What does a protein have to offer a surface that is greasy in the middle and charged around the edge? This stretch of the target has an exposed strand with nonpolar side chains, next to a loop of mostly small and nonpolar residues. Beside them runs a helix rich in acids, with a few lysines mixed in. A binder must cover the nonpolar part without leaving charges unpaired or facing their own kind.

The target is a restriction endonuclease type IV Mrr domain-containing protein from Thermofilum sp., and the binder is a nanobody. Structures and outcomes alike are computed here, not measured, so whether any design really binds is unknown.

Target sequence: MVADLSPLYAVKATLEKSGFKVLENPTIRGLSGFEHGFDFVAIKEGRRIAISIKRAEPLPIALELAKALDVEDEVIIAVYGTLPFGLQAPGNKGRVKLVEFLEASELEEKLLDALA
Starting nanobody, the first baseline: QVQLVETGGGLVQTGGSLRLSCKASGRTFSENDMGWFRQAPGKERDFVAKITKSGRFPTYADSVKGRFTISRDNASNMVYLLMNNLKPEDTAVYYCAAWPSVYFFGSGDESYVYWGQGTQVTVSS

Structure prediction before any mutation:
Amino acid sequence: MVADLSPLYAVKATLEKSGFKVLENPTIRGLSGFEHGFDFVAIKEGRRIAISIKRAEPLPIALELAKALDVEDEVIIAVYGTLPFGLQAPGNKGRVKLVEFLEASELEEKLLDALA
Amino acid sequence: QVQLVETGGGLVQTGGSLRLSCKASGRTFSENDMGWFRQAPGKERDFVAKITKSGRFPTYADSVKGRFTISRDNASNMVYLLMNNLKPEDTAVYYCAAWPSVYFFGSGDESYVYWGQGTQVTVSS
């Protein structure tokens, strides 16, 4: 059995409790024509949000931000670990949000803030 | 913008206790996670503890679990680090830090960590 399923469960549970229908391991076709995989897509009343969980490392974060720029959906990136200082975002007007966590127990609060 | 001022550092013997305080001022305290970091001479700044904006979810570095307790009082804009059973290896400058609970990526805006000036903790053998 693969370890580290706790953050995936916490994210899915929070989205479902918030009234979203959750699709697991979806792909979204980007503006570039490439298809991008996410951990979840959450759908509620015309709102569609892509969600990914990544480690707090420069390369995984940079790659996920590039994916987020290539789709038109809202994107929430949940980052495991302490964020690097000086993280800067390209201007995409708050469509892309990032939350950090060290334990899955934090994720409900963090996601509810990001969904609001 | 957030301004952070630490107090409560000092000299203490091994096994002793200290309580650090961090007074936050500025518009966005309630929207921030808060944390404590420390830096010993010649070493990188290390994570010690953090607490979510609600105060409900503290987390700790392995080296301090069971000995240190972070808390916050959002009514008074205070963050605390209660340090029990101090060891010589806890000797460092301790920094209070604040950062957004949710990072927003927008035009021209940047997400920053705000830092206090630091307070010295020295644990003698």

Residues are numbered sequentially along each chain. In the starting model, binder F105 and Y103 in CDR3 lie on the strand around target L98, V102 sits by V99 and D113, and CDR2 faces the acidic helix. Each round tests substitutions on the current baseline.

Round 1. In CDR1, binder D33 forms a salt bridge with target K110, though it also sits near the like-charged E100. What does D to Y at position 33 do?

Prediction: predicted affinity falls. The model does not place Y33 with confidence. A likely reason is that tyrosine carries no negative charge to pair with K110.

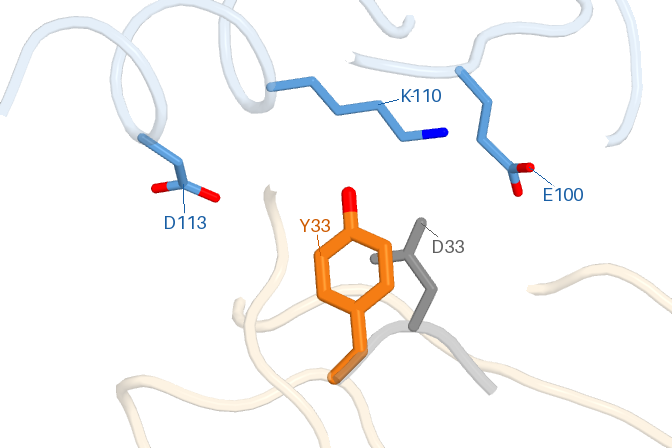
D33Y in close-up, with the old side chain gray, the new one orange and target residues E100, K110 and D113 blue. These views use one predicted model apiece and draw its polar contacts as dashes; only those that persist from model to model count as bonds in the text.

Round 2. Two CDR3 positions change together: G to V at 106 and S to V at 111. G106 runs lightly along the target loop from A89 to G94, and S111 only grazes L87. Can this part of the loop take two bulkier side chains?

Prediction: predicted affinity falls steeply. Neither valine gets a reliable position. Perhaps the added bulk at 106 crowds the nearby target loop, but the pair was not separated.

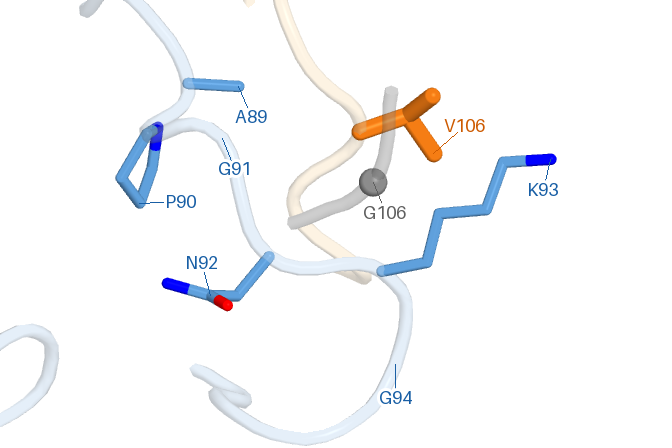
G106V in close-up, with target residues A89, P90, G91, N92, K93 and G94.

Round 3. T to E at position 52 is paired with F to T at position 105. T52, in CDR2, packs against E106 and hydrogen-bonds to E109. F105 covers L65, V96 and L98, among others, and its backbone pairs with G94 and V96. What follows?

Prediction: a large drop in predicted affinity. Both new residues are left without a dependable pose. One plausible cause is repulsion, since E52 would bring a negative charge towards E106 and E109; how much each substitution costs is unknown.

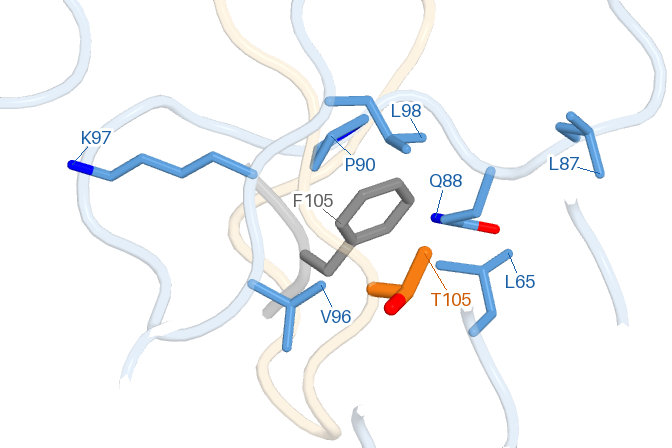
F105T in close-up, with target residues L65, L87, Q88, P90, V96, K97 and L98.

Round 4. Position 33 again, now D to L. The baseline aspartate still has its salt bridge with K110 and its uneasy closeness to E100. Would a nonpolar side chain serve better?

Prediction: it would not; predicted affinity falls. L33 has no trustworthy placement. Like tyrosine, leucine cannot replace the charge that pairs with K110, which probably matters here.

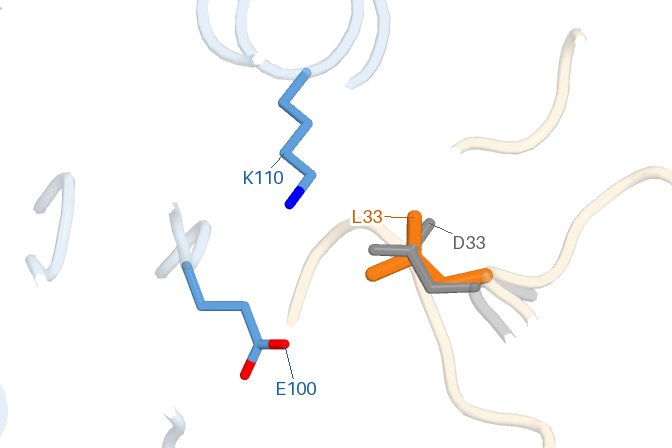
D33L in close-up, with target residues E100 and K110.

Round 5. S to F at position 101 comes with S to R at position 111. S101 hydrogen-bonds to target D113, while S111 makes only slight contact with L87. How does the pair fare?

Prediction: predicted affinity drops sharply. The model is unsure where either side chain goes. Phenylalanine's side chain cannot hydrogen-bond to D113, which may contribute, but the share due to R111 cannot be told.

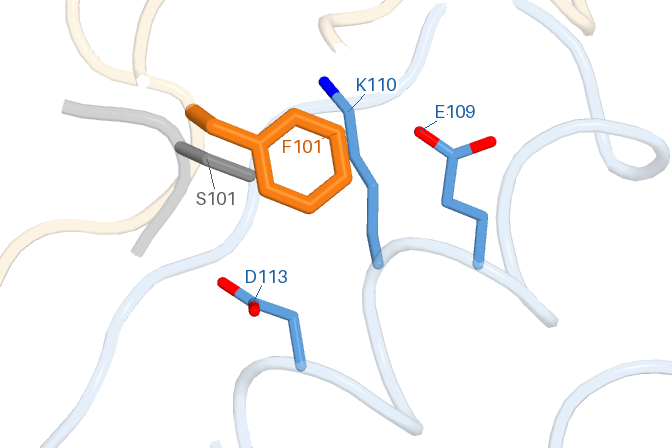
S101F in close-up, with target residues E109, K110 and D113.

Round 6. T to R at position 59 joins F to L at position 104. T59, in CDR2, packs on L102 and E103; F104, in CDR3, packs on K97. What do a longer, charged residue and a smaller nonpolar one do?

Prediction: predicted affinity rises, and both substitutions enter the baseline. R59 keeps L102 and forms salt bridges with E103 and E106, while L104 still packs on K97. Elsewhere, R56 gains a salt bridge with E109 and K50 loses its own with E106. Arginine's positive charge suits this acidic patch, a likely source of the gain, though L104 may share the credit.

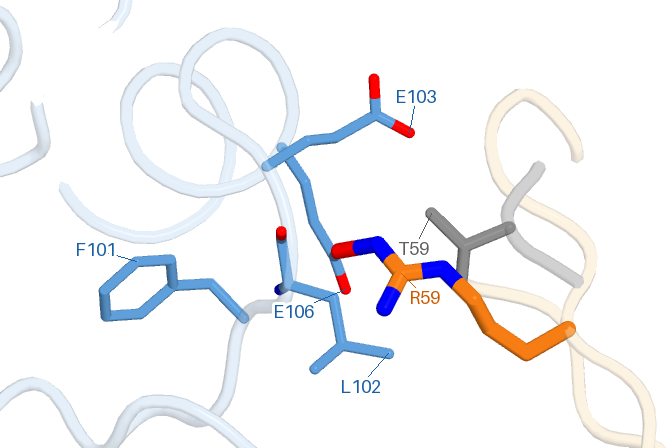
T59R in close-up, with target residues F101, L102, E103 and E106.

Round 7. Y103 packs on target L98 and pairs with it backbone to backbone. What happens with Y to I at position 103, a single substitution?

Prediction: predicted affinity goes up, and I103 joins the baseline. It keeps both contacts with L98, while W99 loses a hydrogen bond to E100. The contacts do not account for the gain; at most, they show that a nonpolar side chain without a ring can fill this place.

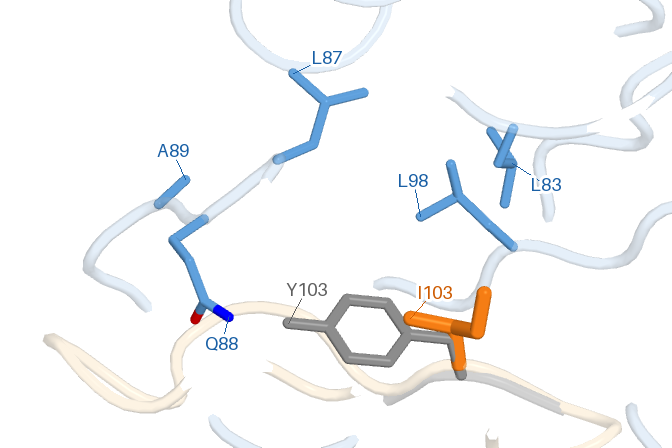
Y103I in close-up, with target residues L83, L87, Q88, A89 and L98.

Round 8. Glycine replaces two residues at once: D to G at 33 and L to G at 104. D33 bridges to K110, and L104 packs on G94 and K97. Can the binder spare both side chains?

Prediction: predicted affinity falls by a wide margin. Neither glycine is confidently positioned. Glycine has no side chain to supply D33's charge or L104's nonpolar surface, which probably explains at least part of the loss.

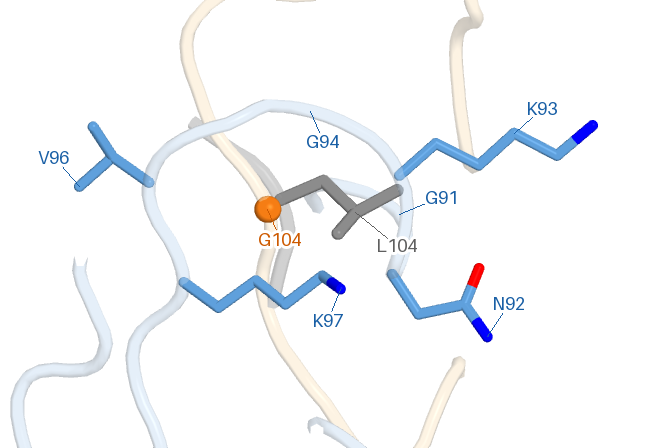
L104G in close-up, with target residues G91, N92, K93, G94, V96 and K97.

Round 9. V102 packs on K97, V99, D113 and A114. What does V to Y at position 102 change?

Prediction: predicted affinity declines. Y102 still touches K97, D113 and A114 but loses V99, and I103 stops packing on L98. S101 does gain a backbone hydrogen bond to K110. Tyrosine is probably too large to sit here as valine does.

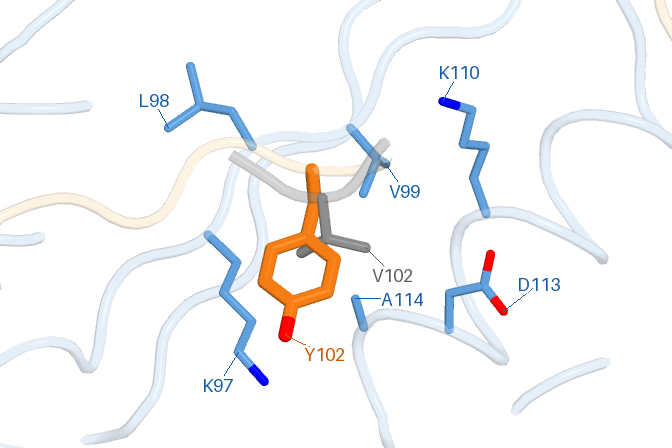
V102Y in close-up, with target residues K97, L98, V99, K110, D113 and A114.

Round 10. S111 has only a faint contact, now with Q88. Does S to G at position 111 matter?

Prediction: it does, as predicted affinity falls. G111 only skims G86, F105 adds packing on A89, and binder E31 ends up near the like-charged D113. These small shifts do not clearly explain the result.

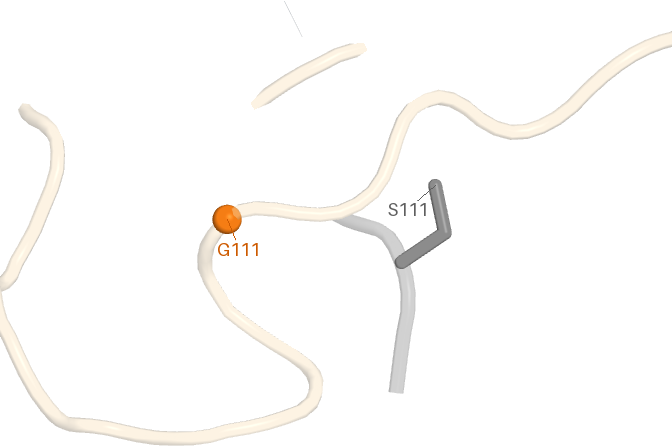
S111G in close-up, the old binder laid onto the new pose, with no target residue close enough to be drawn.

Round 11. R to K at position 59 is combined with V to F at position 102. R59 holds E103 and E106 by salt bridges and packs on L102; V102 fits among K97, V99, D113 and A114. Is lysine's matching charge enough, alongside a larger residue at 102?

Prediction: predicted affinity falls heavily. Neither replacement settles into a clear pose. Phenylalanine's size may be the trouble, as with tyrosine at 102, but the effect of K59 is not isolated.

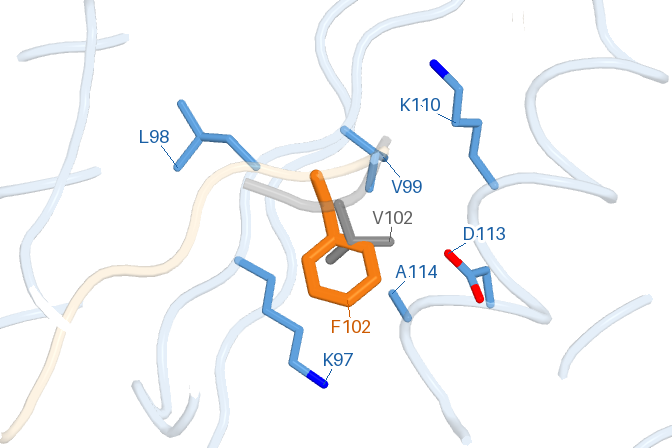
V102F in close-up, with target residues K97, L98, V99, K110, D113 and A114.

Round 12. Now R to Q at position 59 is joined by W to F at position 99. R59 has the same two salt bridges, and W99 packs on target F85. What becomes of these contacts?

Prediction: predicted affinity is cut severely. Q59 hydrogen-bonds to T82 and stays on L102, but both salt bridges go. F99 has no lasting contact with the target. Glutamine is uncharged, so the lost pairing with E103 and E106 is a likely factor; F99 may be another.

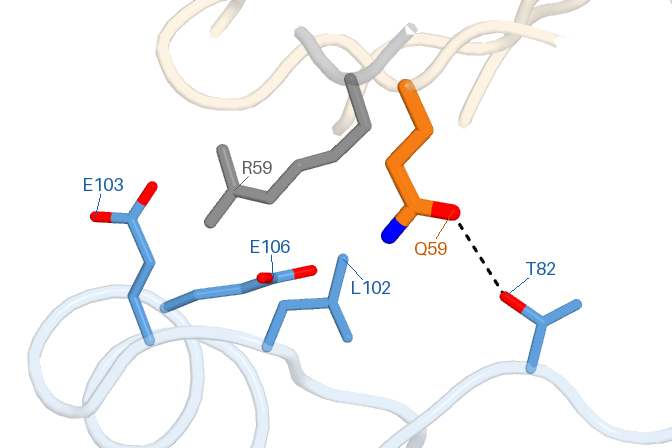
R59Q in close-up, with target residues T82, L102, E103 and E106.

Round 13. F to P at position 105 is made with Y to L at position 112. F105 packs on L65, V96 and L98 and pairs with V96 through its backbone; Y112 packs on L87. Can a compact proline take over from an aromatic ring?

Prediction: predicted affinity rises, and both substitutions are carried forward. P105 packs on L87, A89 and L98, and its backbone hydrogen-bonds to N92. L112 makes no stable contact. Proline is smaller yet still nonpolar, which may suit this surface, but the gain belongs to the pair.

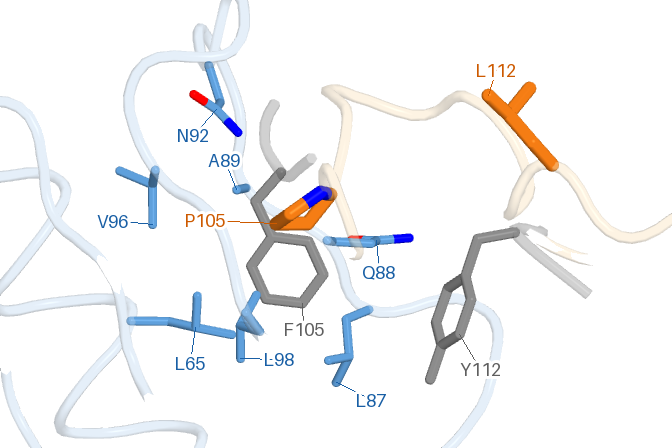
F105P and Y112L in close-up, with target residues L65, L87, Q88, A89, N92, V96 and L98.

Round 14. W to R at position 99 accompanies V to Y at position 102. W99 packs on F85, and V102 touches K97, V99, D113 and A114. Does a positive charge near E100 help?

Prediction: predicted affinity plunges. R99 does form a salt bridge with E100 and still packs on F85, but Y102 loses V99 and I103 leaves L98. Tyrosine's bulk at 102 again looks costly, and R99's own effect stays hidden.

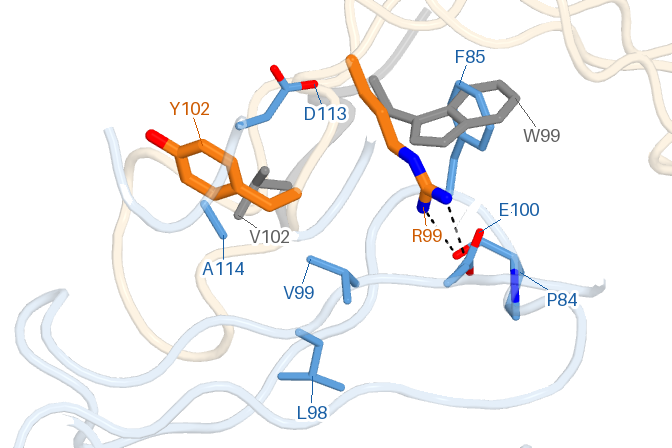
V102Y and W99R in close-up, with target residues P84, F85, L98, V99, E100, D113 and A114.

Round 15. E to S at position 31 goes with S to I at position 107. E31 has no steady contact, and S107 packs on P90. What do the two bring?

Prediction: predicted affinity falls. S31 also stays out of contact, and I107 moves to N92 and K93. P105 trades L87 for L65, and L104 loses G94. Nonpolar isoleucine is a poor match for polar N92 and charged K93, a possible reason.

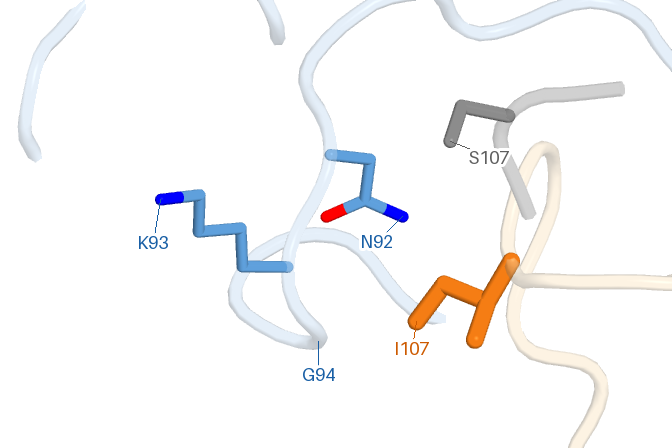
S107I in close-up, the old binder laid onto the new pose, with target residues N92, K93 and G94.

Round 16. V to Y at position 102 returns, alone, on the baseline with P105 and L112. V102 has its usual four neighbours. Does the changed loop make room?

Prediction: predicted affinity falls far. The whole pose shifts: Y102 keeps K97 and A114 but loses V99 and D113, W99 leaves F85, and I103 gives up both contacts with L98. Tyrosine's larger size is again the likely problem.

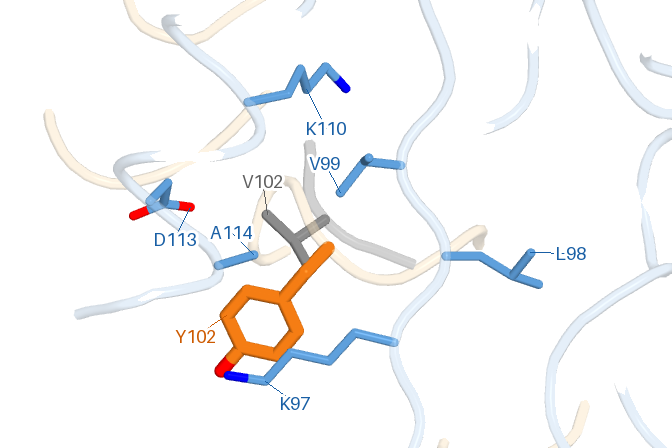
V102Y in close-up, with target residues K97, L98, V99, K110, D113 and A114.

The best design overall is the baseline from round 13, which carries T59R, F104L, Y103I, F105P and Y112L. Its predicted affinity is far above the start's, with moderate confidence in the modelled interface.

Final nanobody sequence: QVQLVETGGGLVQTGGSLRLSCKASGRTFSENDMGWFRQAPGKERDFVAKITKSGRFPRYADSVKGRFTISRDNASNMVYLLMNNLKPEDTAVYYCAAWPSVILPGSGDESLVYWGQGTQVTVSS

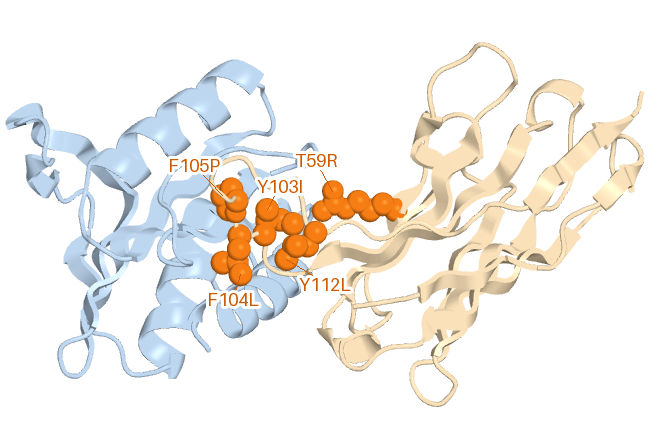
The whole final complex, target pale blue and binder pale orange, with side chains that differ from the start as orange spheres.

What do the predictions favor against this target? At 33, a negative charge facing K110: tyrosine and leucine each lose alone. At 102, a small nonpolar valine: tyrosine loses alone on two baselines. At 103, isoleucine over tyrosine against L98. At 59, arginine among E103, E106 and, in the final model, E100, although every test there came with a second substitution. The same doubt covers leucine at 104, proline at 105, and keeping tryptophan at 99 against F85. Serine at 111 is worth keeping, even though its contacts do not show why. Best avoided are large side chains at 102 and the loss of charge at 33; more tentatively, so are added acid at 52 and bulk at 106.